# Editing a minibinder against D-ribose pyranase 1

The target is D-ribose pyranase 1: MKRGGIVNAQLAGALARLGHTDTLVVCDAGLPIPHGPEVVDLAFRLGIPGFGPVLEGILEELVVEEAVAAREVEGANPDCHALLASRLPELKLVPHWELKLRAADARLVVRTGEATPYSNVILRCGVPF

The starting minibinder, our first reference, is: QNYTAEEAEREILAIVEQLGFADLFVNERFRAAMDALYEEAGFDPYTDDAGVQLVLRARRRRQ

Backbone model:
């Protein structure tokens, strides 16, 4: 069996298909998922799996060159904002309506069970070389 | 400028008919109309998706 890292076969495969400048969304349980992206739905129950553990596991696998989150997260979910800011130094904040529109062009949406508001991020892939 | 919700919707649809999707996010009239739609209509940006669906449905029709 794998020694560690992501063991979900669908997620591992979806991440491996991402190239330079491709975008993916890591989202809470409530985000409307647009038509277009491949969807990996990890949600089991509200709160499970949480946004933080899923995001951290994905970030161990990817080079990220840009990140976008909802401006509203700063006021409405300061813990999630702190997590995003600490992990993603080039984080940009946009209105939530803009995040939802930008998500329509993502290659991948990874849905978590997160039940706190605005727990969503769009990541753009960089290169390791 | 000032928008009612109905004026904001009309402006949004007109701009979506003219611009490519990526160009919307840098267009100041589009951004102002979307912000006005949410403010004037009293949309909760977390729960209300009507403005976003307006844009996405209009985009599909151009395809």
């Amino acid at each position: 069996m794998k020694r560690g890292g992501i063991v979900n076969a669908q997620l591992a495969g979806a991440l491996a298909r991402l190239g330079h400048t491709d975008t993916l969304v890591v989202c809470d349980a409530g985000l409307p998922i647009p038509h277009g992206p491949e969807v990996v739905d990890l949600a089991f129950r509200l709160g499970i799996p949480g946004f933080g553990p899923v995001l951290e596991g994905i970030l161990e696998e990817l080079v990220v060159e840009e990140a976008v989150a909802a401006r509203e997260v700063e006021g409405a979910n300061p813990d999630c904002h702190a997590l995003l800011a600490s992990r993603l130094p080039e984080l940009k904040l946009v209105p939530h309506w803009e995040l939802k529109l930008r998500a329509a062009d993502a290659r991948l949406v990874v849905r978590t069970g997160e039940a706190t508001p605005y727990s969503n991020v769009i990541l753009r892939c960089g290169v390791p070389f | 400028q000032n928008y009612t919700a109905e004026e904001a919707e009309r402006e949004i649809l007109a701009i979506v008919e003219q611009l490519g999707f990526a160009d919307l996010f840098v267009n100041e009239r589009f951004r102002a109309a979307m912000d006005a739609l949410y403010e004037e209509a009293g949309f909760d940006p977390y729960t209300d998706d009507a403005g976003v669906q307006l844009v996405l449905r209009a985009r599909r029709r151009r395809q």

All structures and outcomes here are computed predictions, not measurements, and real binding may differ.

## The contacts around target W97, K100 and L101

Step 1 edits the binder with M34Q/P45L/D49R and ranks far worse, with no reliable placement on the target. In the reference, binder M34 rests against target W97, while target K100 makes a backbone hydrogen bond with binder P45 and a salt bridge with binder D49. Arginine at 49 would face a like charge, a plausible cause, though the other edits may contribute.

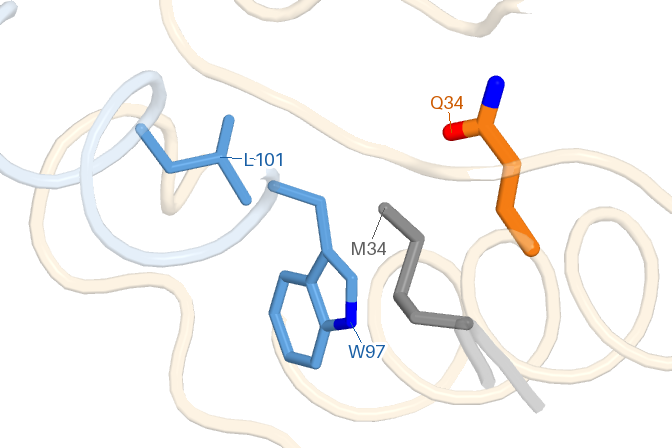
M34Q laid onto the reference pose near target W97 and L101, with the old side chain gray, the new one orange and target residues blue. Throughout, dashed lines are the polar contacts of just the one model drawn; the text follows the consensus of the predictions, so the two can differ.

In step 2, F30V/Y46F is predicted to diminish binding sharply, leaving the complex uncertain. Binder F30 covers target W97 and L101, a span valine probably cannot reach. Binder Y46, which lies against target P117 and Y118, loses only its hydroxyl, but the two effects cannot be separated.

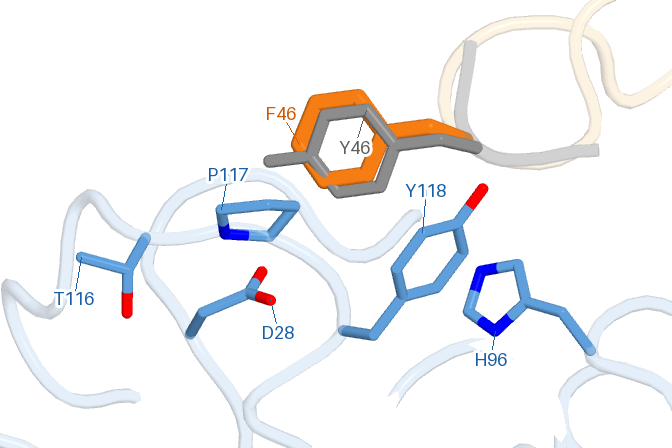
Y46F beside target P117 and Y118.

Step 3, F25L/L56I, ranks worse. Binder F25 touches target E98, L101 and R102, whereas leucine keeps only R102, and I56 merely grazes the L101 that L56 sat against. Binder R31 gains contact with target W97, but apparently too little to offset the looser fit around L101.

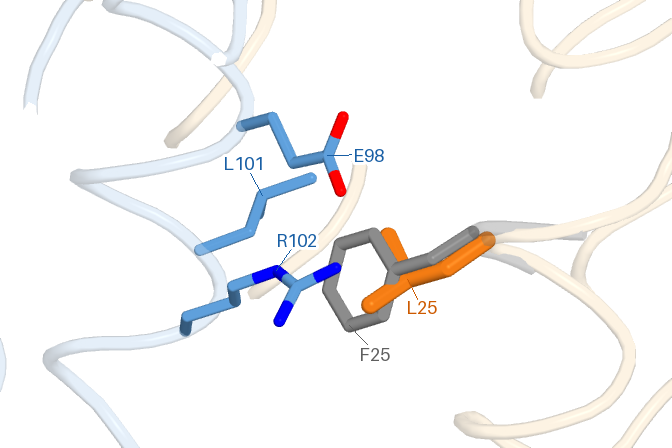
F25L with target E98, L101 and R102.

With D49E/V52M/L56F, step 4 ranks far worse and yields no trustworthy pose. Binder V52 nestles among target W97, K100 and L101, with binder L56 also on L101 and D49 paired with K100. All three replacements are larger, so crowding may be the trouble even though the negative charge is kept.

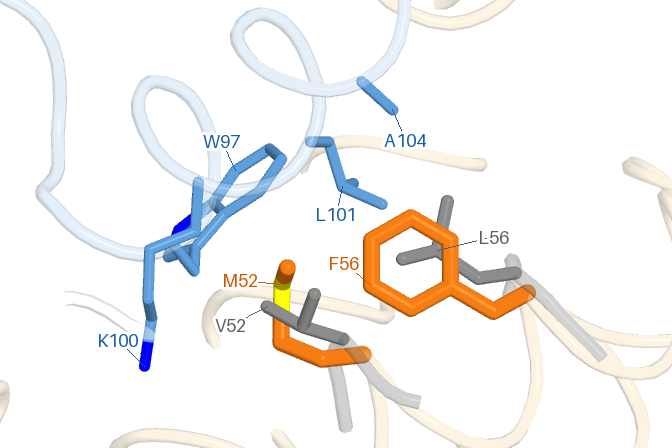
V52M and L56F near target W97, K100, L101 and A104.

Step 5 tries M34Y/V52I/V55F, and predicted binding falls steeply. In the reference, these binder positions lie on target W97, L101 or both. The variant has no clear docking position, which suggests that staying hydrophobic is not enough when size and shape change.

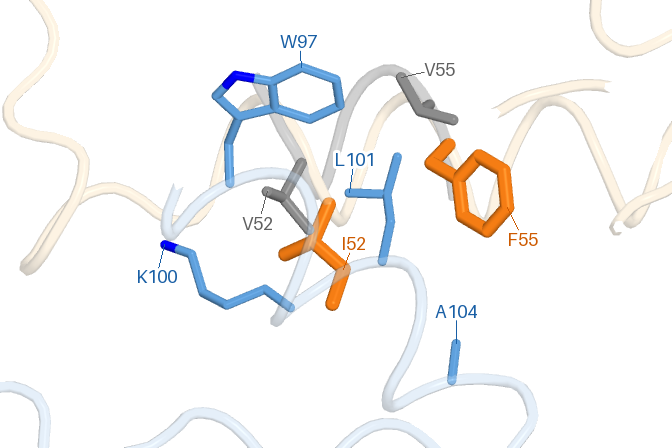
V52I and V55F near target W97, K100 and L101.

F25D/D44F, step 6, ranks far worse, and its pose is unresolved. Binder D44 only brushes target Y118, so the likelier cost is at 25, where aspartate removes a ring from target L101 and brings a negative charge near target E98.

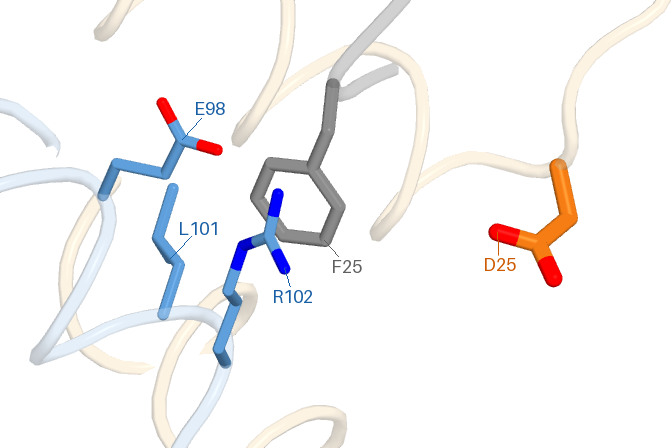
F25D laid onto the reference pose beside target E98, L101 and R102.

Step 7 brings M34I/D48Y, which is predicted to diminish binding greatly, with no dependable complex. Branched isoleucine may fit target W97 less well than flexible methionine. Binder D48 makes a backbone hydrogen bond with target K100, and tyrosine could disturb it by reshaping the loop.

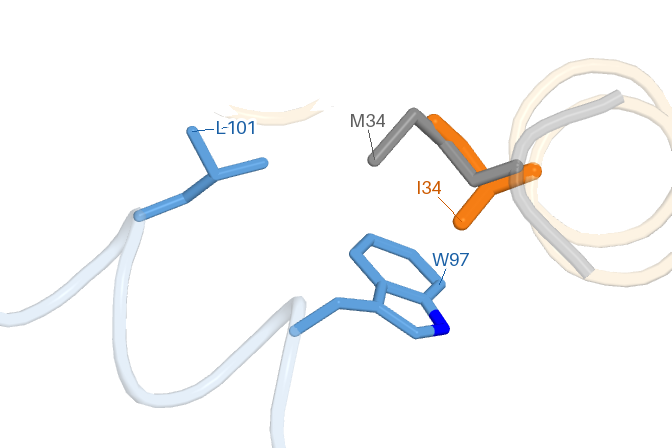
M34I next to target W97 and L101.

In step 8, F25K/V55N ranks far worse and cannot be placed with confidence. Both original residues lean on target L101, and polar replacements would cover that leucine poorly. Lysine might pair with target E98, but it would also approach the positive target R102.

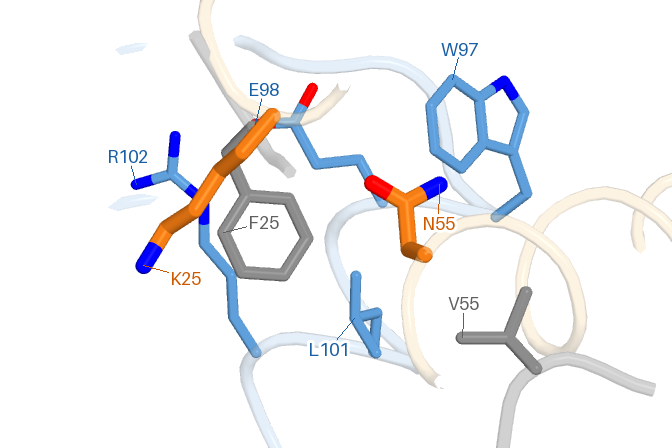
F25K and V55N around target E98, L101 and R102.

A large drop in predicted binding follows F30Q/M34Q/D48P in step 9, and no convincing pose emerges. The glutamines put polar amides where binder F30 and M34 gave target W97 nonpolar cover. Proline may also distort the binder loop that hydrogen-bonds to target K100.

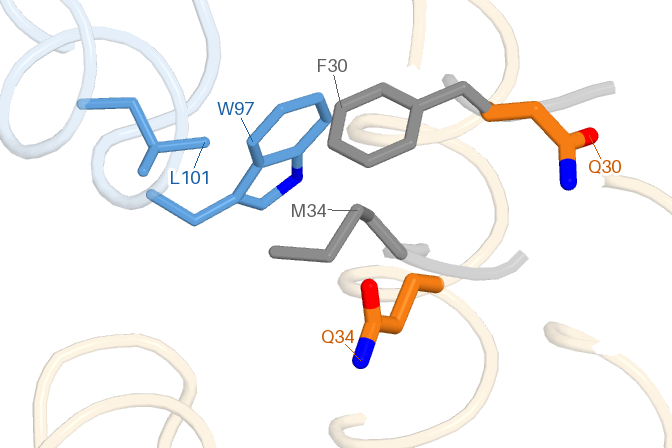
F30Q and M34Q laid onto the reference pose by target W97 and L101.

## Around target E98 and Y118

Step 10, A14R/R31A, ranks better and becomes the reference. Binder R31 gives up its salt bridge with target E98, and the alanine lightly touches target W97. Binder position 14 has no steady target contact before or after. The contacts do not explain the gain, though alanine's preference for helices might help.

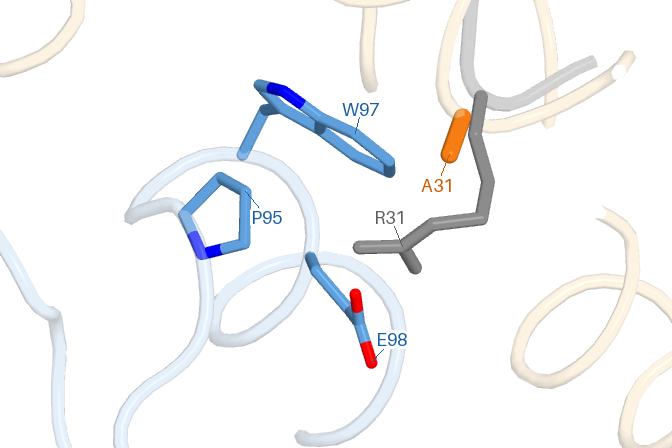
R31A near target P95, W97 and E98.

On that background, step 11 adds D44I/Y46L and is predicted to diminish binding. Binder Y46 lay against target P117 and Y118, and D44 skimmed Y118, but neither replacement holds a steady contact. The binder loop seems to lose its hold on this patch.

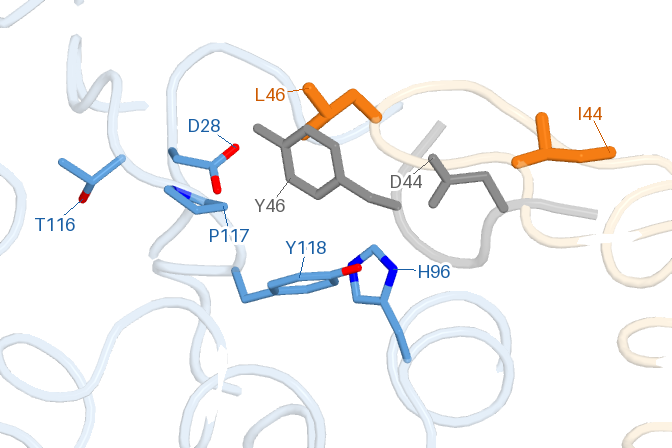
Y46L and D44I near target P117 and Y118.

Step 12, F21M/F25E/V52F, ranks far worse, with no settled binding mode. Binder F21 lies across target L101 and D105, and F25 and V52 also meet L101. Lost aromatic cover, a like charge beside target E98 and a bulky ring in valine's place could each be responsible.

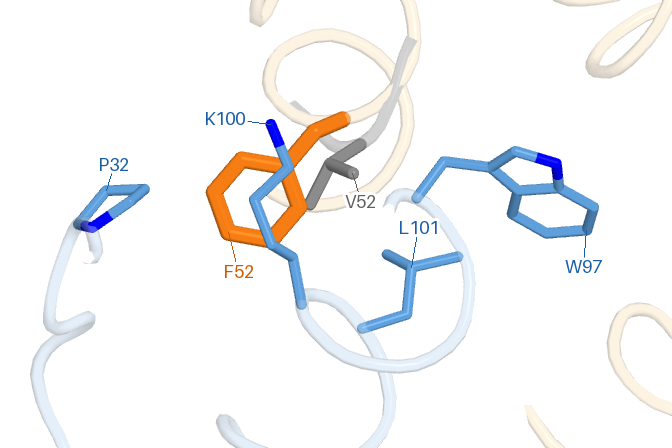
V52F among target P32, W97, K100 and L101.

In step 13, Y3W/Y46Q is predicted to boost binding, and both edits join the reference. Binder Q46 keeps tyrosine's contacts with target P117 and Y118. It also restores a backbone hydrogen bond with Y118, present at the start but absent from the step 10 design. A ring thus seems unnecessary at 46, although binder W3 may share the credit despite making no steady target contact.

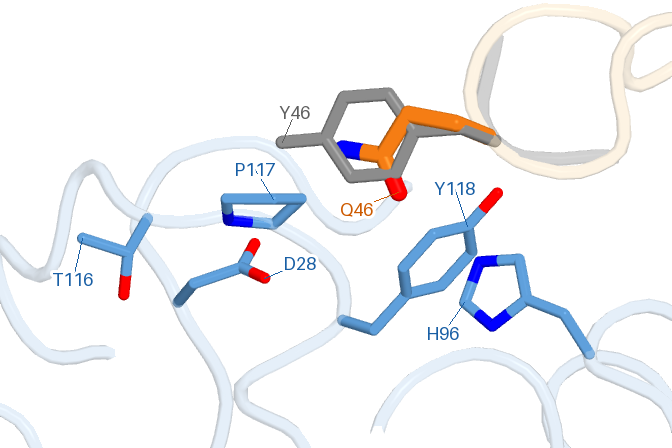
Y46Q beside target P117 and Y118.

## The binder's helices

F30Y/V52M, step 14, ranks far worse and leaves the pose in doubt. Binder F30 and V52 both sit against target W97 and L101. The added hydroxyl may be buried without a partner, and methionine, also part of step 4, may be too long for the space.

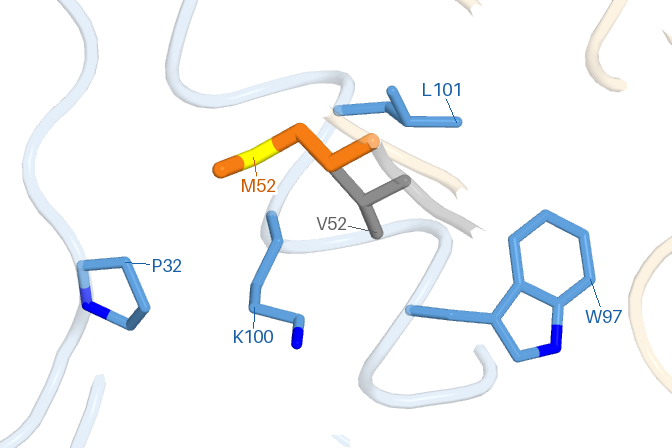
V52M among target P32, W97, K100 and L101.

Step 15 makes A31M/Y38M/V55Y, which is predicted to diminish binding severely, with no reliable arrangement of the two chains. In the reference, binder Y38 presses on target W97, A31 just reaches it, and V55 meets target L101. Removing one ring while adding bulk at two small positions plausibly spoils the fit.

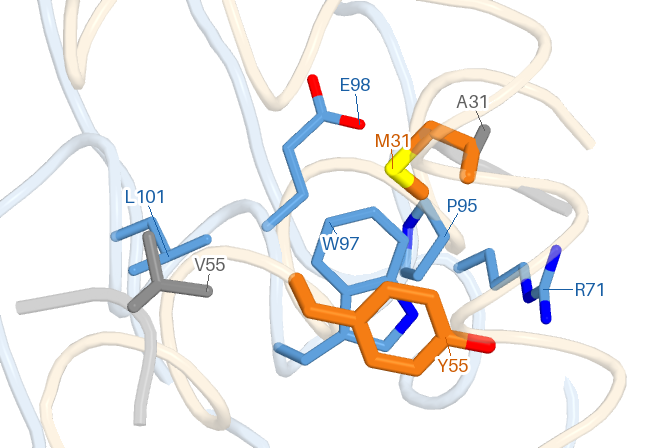
V55Y and A31M laid onto the reference pose near target W97, E98 and L101.

With V26K/E40Q/R62K, step 16 ranks better and becomes the reference. None of these binder positions touches the target steadily, before or after, but binder A31 now settles against target W97. The edits make the binder more positive and may act indirectly, though the contacts offer no clear explanation.

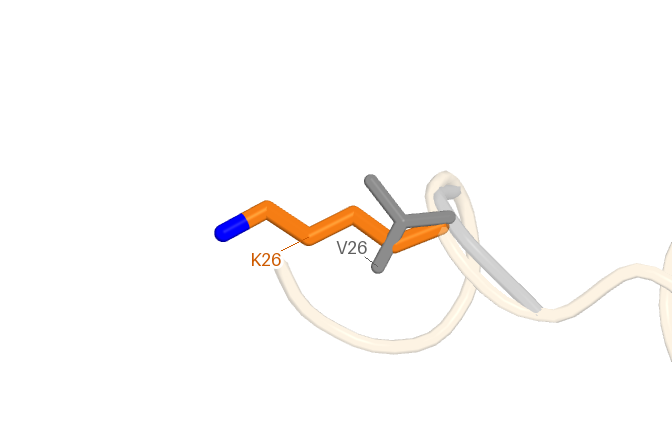
V26K, with no target residue close enough to be drawn.

## The whole interface

The best design is that of step 16, which carries Y3W/A14R/V26K/R31A/E40Q/Y46Q/R62K. It ranks far better than the start, and its interface is predicted with confidence.

Its sequence is: QNWTAEEAEREILRIVEQLGFADLFKNERFAAAMDALYEQAGFDPQTDDAGVQLVLRARRRKQ

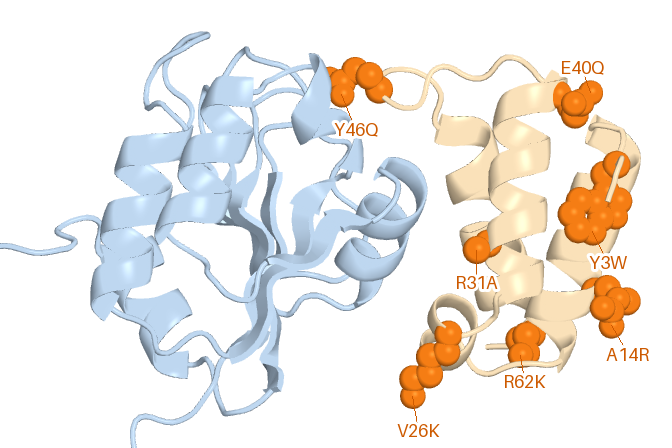
The final complex, with the target pale blue, the binder pale orange and side chains that differ from the start as orange spheres.

The predictions favor a closely fitted, nonpolar cover over target W97 and L101. On the binder, that means aromatic rings at 21, 25, 30 and 38, methionine at 34, compact valines at 52 and 55, and leucine at 56. Because edits always came in groups, these individual preferences are inferences.

Polar contacts surround this core. Binder D35 hydrogen-bonds to target W97, binder D49 and R59 form salt bridges with target K100 and D105 respectively, and binder P45 and D48 make backbone hydrogen bonds with K100. Binder position 46 suits a side chain that stays on target P117 and Y118, as glutamine does, and alanine is enough at 31.

The modelled results argue against adding charge, polarity or bulk to the core, trimming its rings, or reversing the charge that faces target K100. They favor leaving the core intact and editing the rim and positions away from the interface.